Designing a minibinder against an acetyl/propionyl-CoA carboxylase

The target is the alpha subunit of acetyl/propionyl-CoA carboxylase from Desulfosporosinus, or possibly one domain of it.

Target sequence: MKILSSMSGLINNILVAEGKTVKSGDVVAVVESMKMLIDIKSEAAGTITKVNCQLEEFVQDGQILFELED

Starting binder, the first baseline: SLAVFNKLIAFLNYIKKNFRKIQADPEPDEDNVRFLMRAGRIFVRVVKKAIRESGGEFEAEYREMIRQAREILRELARILRKINQ

Backbone model:
Amino acid sequence: MKILSSMSGLINNILVAEGKTVKSGDVVAVVESMKMLIDIKSEAAGTITKVNCQLEEFVQDGQILFELED
Amino acid sequence: SLAVFNKLIAFLNYIKKNFRKIQADPEPDEDNVRFLMRAGRIFVRVVKKAIRESGGEFEAEYREMIRQAREILRELARILRKINQ
């Protein structure tokens, strides 16, 4: 499963690392665009298997930020 | 690589789109101006890294991106100074 950015902007915060477990609704990253800060949430429970972003990276709407299992 | 090039094009287009919104605003928000200046500085740094790592691939295009981003940064600085007067 993949967690996508819901907007284009700069990665403001990354709240999880590989090996962390998350629940549905957990905030895993924050994307900043202009005055807006958008929480990126997991839609499922599982273990983060890959982090595909880093702080201050420009990300596009729909870009894969994380991968998780289960 | 083409993937890196296309991502940097998207980043530059994002900066340009938001710059046009700031230019069109008769009372631009200082936080928006400062954010876009930060984005522009990050962009220049990342494009310079791409030039160093490219082996010449897209170098002319990357240099043009830097020139355009630097022009936007200069204009944003002028706008910021007017806000702070």
């Amino acid at each position: 499963m993949k967690i996508l950015s819901s907007m284009s902007g700069l990665i403001n915060n990354i709240l999880v690392a590989e090996g962390k477990t998350v629940k549905s609704g957990d905030v895993v990253a924050v994307v900043e665009s202009m005055k807006m800060l958008i929480d990126i949430k997991s839609e499922a429970a599982g273990t983060i298997t890959k982090v595909n972003c880093q702080l201050e990276e420009f990300v596009q709407d729909g870009q894969i930020l994380f991968e998780l299992e289960d | 690589s083409l993937a890196v090039f296309n991502k940097l094009i998207a980043f530059l287009n994002y900066i340009k789109k938001n710059f046009r919104k700031i230019q069109a605003d008769p009372e631009p928000d200082e936080d928006n101006v400062r954010f876009l200046m930060r984005a522009g500085r990050i962009f220049v740094r990342v494009v310079k890294k791409a030039i160093r790592e490219s082996g010449g691939e897209f170098e002319a295009e990357y240099r043009e991106m830097i020139r355009q981003a630097r022009e936007i940064l200069r204009e944003l600085a002028r706008i910021l100074r007017k806000i702070n007067q």

All structures and effects described here come from computation, not from laboratory measurement.

Candidate 1. On binder helix 2, N32 lies against target M34 and K35 and hydrogen-bonds to the K35 backbone, while binder F35 covers target L10, E32, S33 and M34. What does N32E/F35L do?

Prediction: The pair is expected to reduce affinity greatly, and no reliable bound structure emerges. Glutamate cannot donate a hydrogen bond as asparagine can, and leucine covers less surface than a ring, so either swap could contribute.

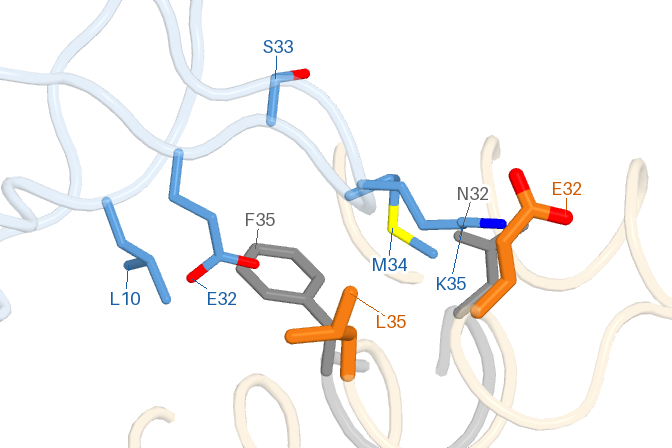
N32E/F35L, with old side chains in gray, new ones in orange and target L10, E32, S33, M34 and K35 in blue. Throughout, dashed lines are the polar contacts of just the one model drawn; the text goes by what most predictions agree on, which may be fewer bonds.

Candidate 2. What if the same two binder residues, which meet target L10 and E32 through K35, are changed by N32D/F35P?

Prediction: This too is expected to reduce affinity sharply, leaving the binder's placement uncertain. Proline removes the ring and probably distorts the helix, while aspartate lacks the amide donor.

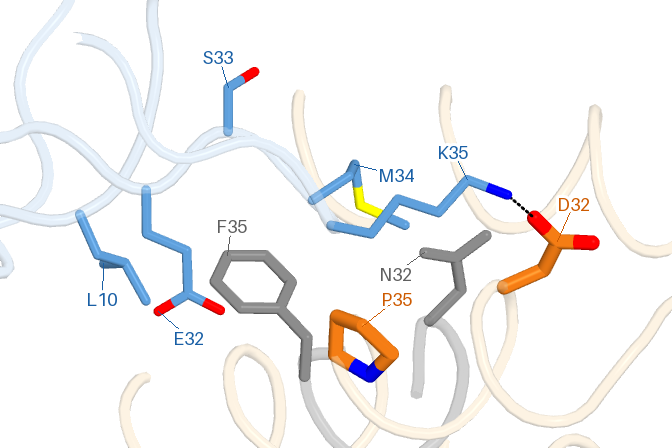
N32D/F35P beside target L10 and E32 through K35.

Candidate 3. Y14, on binder helix 1, rests on target S8, G9 and F58 and hydrogen-bonds to target S33. How does Y14F fare?

Prediction: Affinity is expected to stay about the same, so the baseline stands. Phenylalanine loses the hydrogen bond but keeps the packing, suggesting that the ring matters more than its hydroxyl.

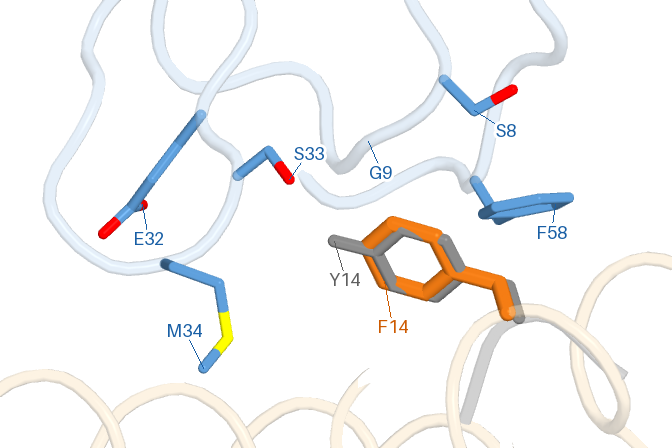
Y14F among target S8, G9, S33 and F58.

Candidate 4. On binder helix 1, A10 touches target Q60, and K17 has no steady partner on the target. What follows from A10V/K17A?

Prediction: These swaps are expected to enhance affinity, and both enter the baseline. V10 reaches target F58 as well as Q60, while A17 makes no lasting contact. Extra nonpolar packing is a plausible reason, though neither swap is tested alone.

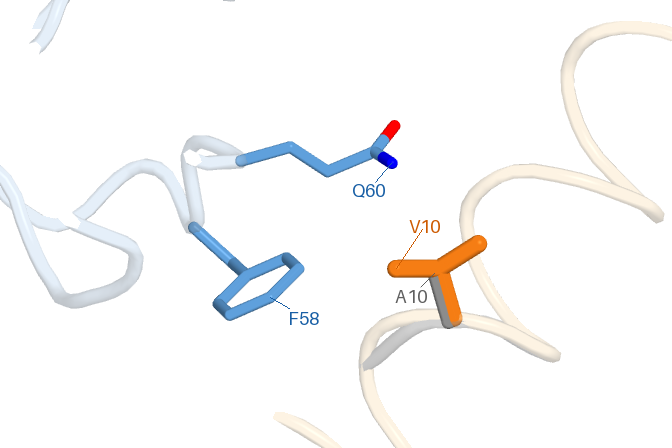
A10V next to target F58 and Q60.

Candidate 5. Binder N32 meets target M34 and K35, bonding to the latter's backbone, and I42, further along helix 2, leans on target E56. What is the effect of N32E/I42R?

Prediction: The combination is expected to reduce affinity. The new glutamate keeps the packing but loses the backbone bond. Binder R42 hydrogen-bonds to the backbone of target E56, yet binder R45 loses its salt bridge to that residue. The losses seem to outweigh the gain.

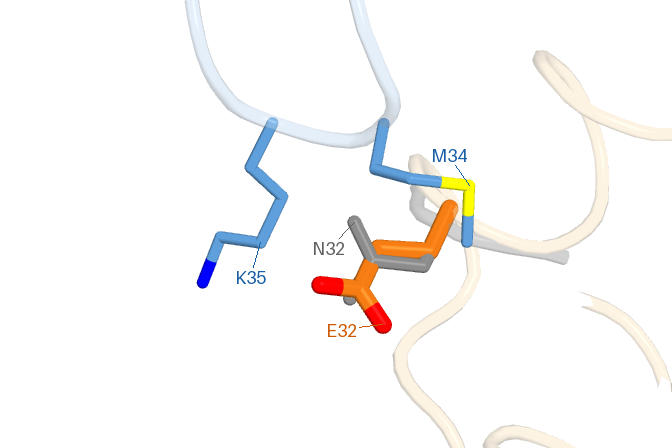
N32E alongside target M34 and K35.

Candidate 6. F11, on binder helix 1, sits against target F58, and D29, in a binder loop, touches target K35 and forms a salt bridge with it. What happens with F11P/D29T?

Prediction: Affinity is expected to be much reduced, with no dependable model of the complex. Proline probably disturbs helix 1 besides removing an aromatic contact, and neutral threonine cannot form the salt bridge.

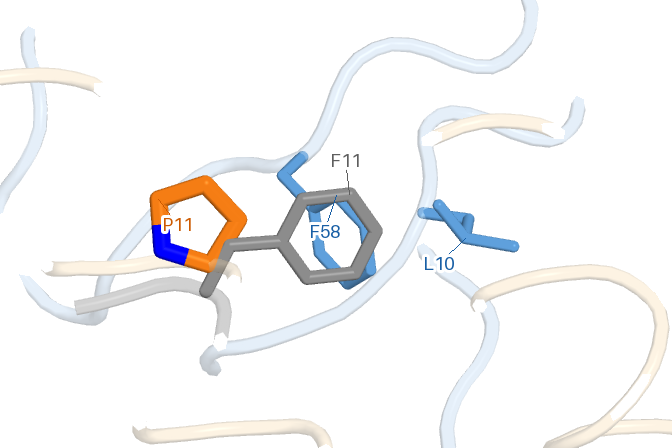
F11P near target L10 and F58.

Candidate 7. I9, on binder helix 1, makes no consistent contact with the target. Does I9T change anything?

Prediction: It is expected to enhance affinity and joins A10V/K17A in the baseline. T9 has no steady target partner either, so the contacts do not explain the gain.

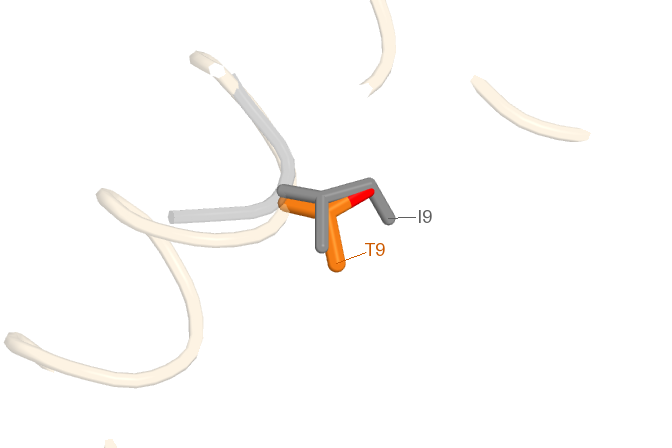
I9T, with no target residue near enough to draw.

Candidate 8. Binder F35 spans target L10, E32, S33 and M34, and R45, also on helix 2, forms a salt bridge with target E56. How does F35K/R45H compare with the baseline?

Prediction: It is expected to reduce affinity severely, and the binder cannot be placed with confidence. Charged, flexible lysine is likely a poor substitute for a ring against leucine and methionine, and histidine is shorter than arginine and mostly neutral.

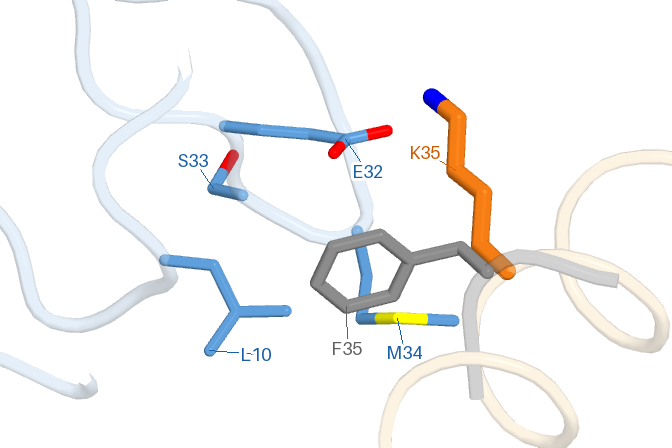
F35K facing target L10, E32, S33 and M34.

Candidate 9. Binder Y14 now contacts target S8 and F58 and bonds to S33, while binder N32 holds target M34 and K35. What comes of Y14N/N32Q?

Prediction: Together they are expected to reduce affinity by a wide margin, and no trustworthy arrangement results. Asparagine probably cannot replace the ring's packing, and glutamine's extra length may misplace the amide that bonds to the target backbone.

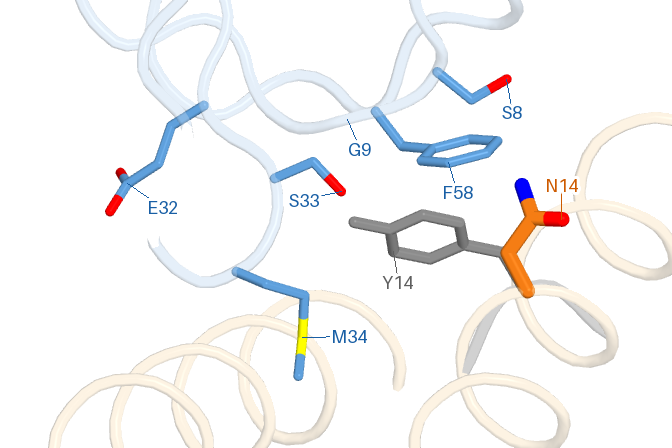
Y14N laid onto the earlier design's pose, near target S8, G9, S33 and F58.

Candidate 10. What does F35V do alone, at the binder position covering target L10, E32, S33 and M34?

Prediction: The swap is expected to reduce affinity. Valine reaches only target E32 and M34, and nearby contacts shift. Binder Y14 bonds to the backbone of target M34 instead of to S33, binder L36 gains contact with M34 as I22 loses it, and binder D31 meets target K35. These adjustments apparently fail to make up for the ring's breadth.

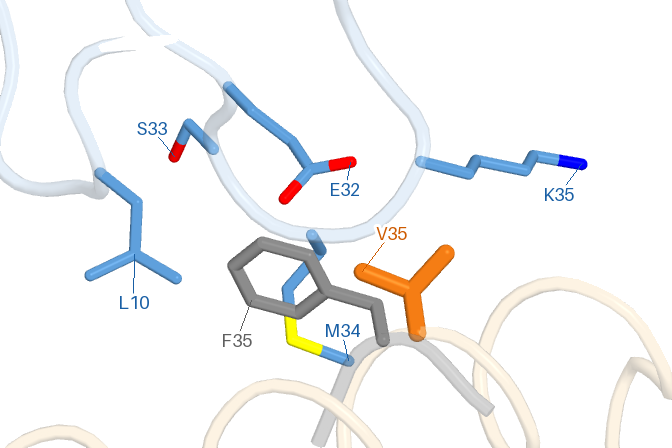
F35V with target L10 and E32 through K35.

Candidate 11. K7, on binder helix 1, forms a salt bridge with target E57 and a hydrogen bond to the backbone of target F58. What results from K7A?

Prediction: Little change in affinity is expected, and the baseline keeps K7. Alanine loses both interactions and only grazes target Q60. Those polar contacts may be worth little because water competes for them.

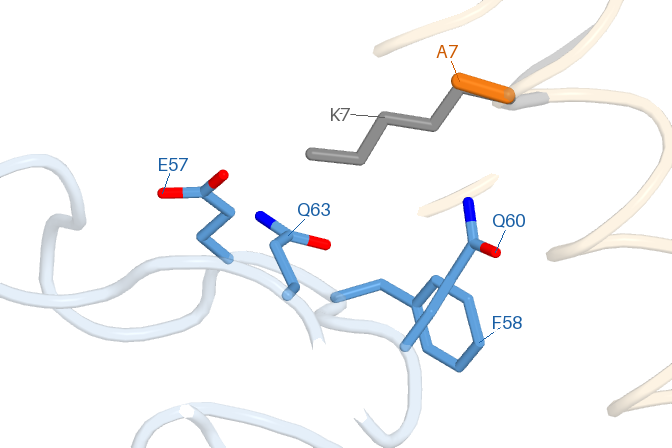
K7A near target E57, F58, Q60 and Q63.

Candidate 12. Binder Y14 engages target S8, S33 and F58, and binder D29 pairs with the charge of target K35. Where does Y14T/D29Q lead?

Prediction: These swaps are expected to reduce affinity greatly, with no convincing bound position. Losing the ring, the negative charge or both could be responsible.

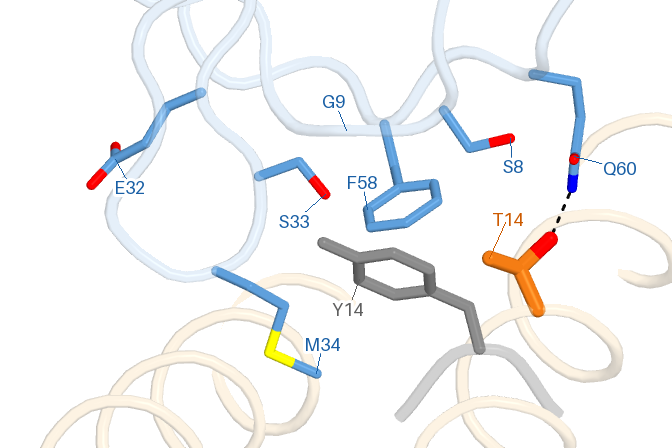
Y14T amid target S8, G9, S33, M34 and F58.

Candidate 13. With binder D29 salt-bridged to target K35, and binder F35 lying across target L10, E32, S33 and M34, what does D29E/F35Y bring?

Prediction: Expected affinity is essentially unchanged, and neither swap is kept. E29 preserves the contact and salt bridge, while Y35 retains the packing and adds a hydrogen bond to the backbone of target E32. Conserving the charge and the ring appears sufficient.

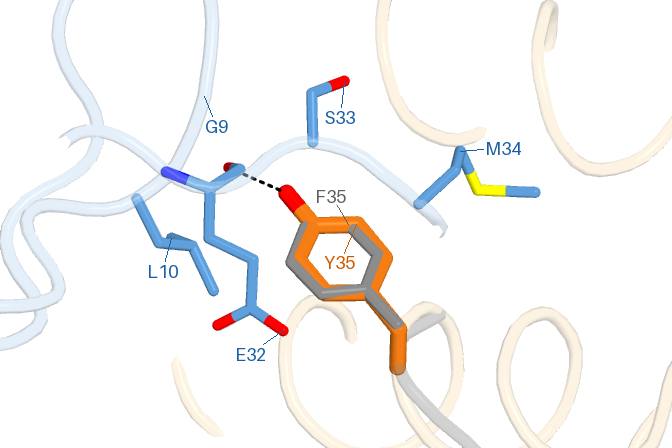
F35Y against target G9, L10, E32, S33 and M34.

Candidate 14. Binder V10 touches target F58 and Q60. How does V10M fare?

Prediction: Affinity is expected to hold roughly level, so valine stays. Methionine contacts only Q60, which suggests that reaching F58 is not essential here and cautions against crediting that contact for the gain in candidate 4.

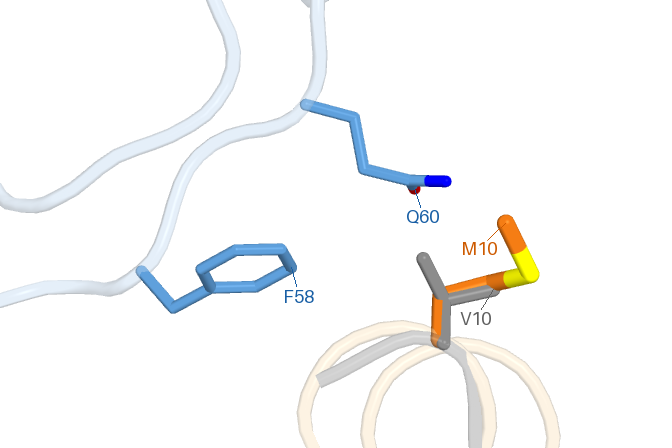
V10M beside target F58 and Q60.

Candidate 15. Binder K7 links to target E57 and the backbone of target F58. What about K7R?

Prediction: No appreciable shift in affinity is expected, and the baseline remains. Arginine keeps the salt bridge but not the backbone bond. Taken with K7A, this points to a tolerant position.

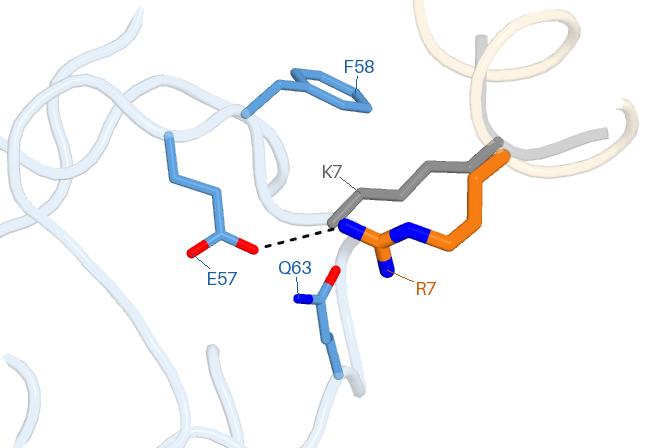
K7R next to target E57, F58 and Q63.

Candidate 16. In this baseline, binder F11 nestles against target L10 and F58, and R38, on binder helix 2, forms a salt bridge with target E32. What does F11I/R38M do?

Prediction: The pair is expected to reduce affinity steeply. I11 touches only F58, and M38 loses the salt bridge and merely brushes target L10. Binder K7 also loses its bonds to target E57 and F58, and binder V10 parts from F58. Helix 1 may have shifted, though the two swaps' effects cannot be separated.

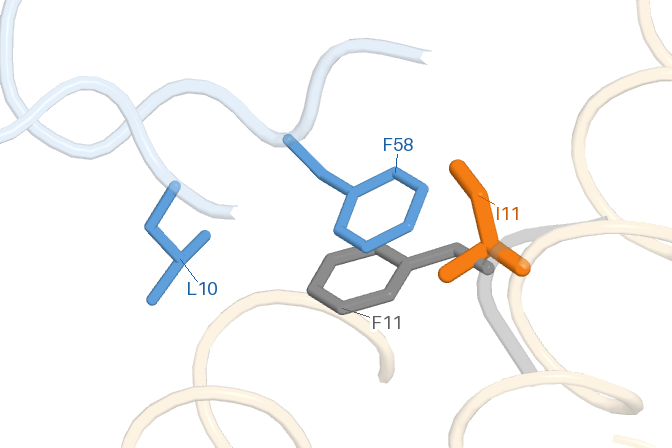
F11I by target L10 and F58.

Candidate 17. Binder F35 rests on target L10, E32, S33 and M34. What is the effect of F35Y by itself?

Prediction: It is expected to leave affinity about where it was, and is not adopted. Tyrosine again keeps the packing and bonds to the backbone of target E32, so the ring seems to do most of the work.

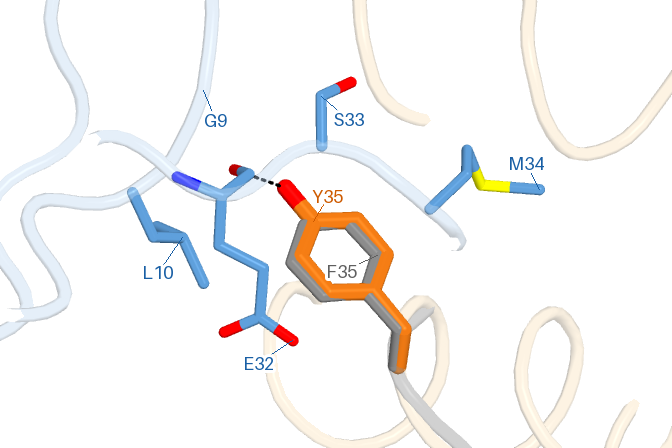
F35Y near target G9, L10, E32, S33 and M34.

The best design overall carries I9T/A10V/K17A. Together these swaps are expected to enhance affinity greatly over the start, and the interface is modelled with confidence.

Final sequence: SLAVFNKLTVFLNYIKANFRKIQADPEPDEDNVRFLMRAGRIFVRVVKKAIRESGGEFEAEYREMIRQAREILRELARILRKINQ

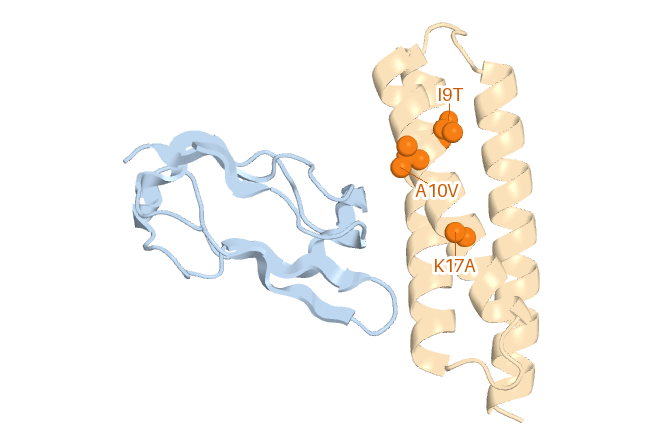
The final complex, with the target in pale blue, the binder in pale orange and side chains that differ from the start as orange spheres.

For this target, the predictions favor aromatic rings at binder positions 11, 14 and 35, covering the surface around target L10, M34 and F58. Phenylalanine and tyrosine serve about equally at 14 and 35. The case for a ring is clearest at 35, since those at 11 and 14 are removed only in paired swaps.

Around the rings, the favored binder keeps N32 for the backbone of target K35, an acidic residue at 29 for that lysine's charge, and R38 and R45 opposite target E32 and E56, although this evidence also comes from pairs. Binder position 7 is forgiving, valine or methionine suits 10, and T9 and A17 belong to the best design without steadily touching the target. The predictions argue against prolines in the contacting helices, smaller or charged replacements for the rings, and swaps that give up the backbone bond at binder position 32 or the charges at 29, 38 and 45.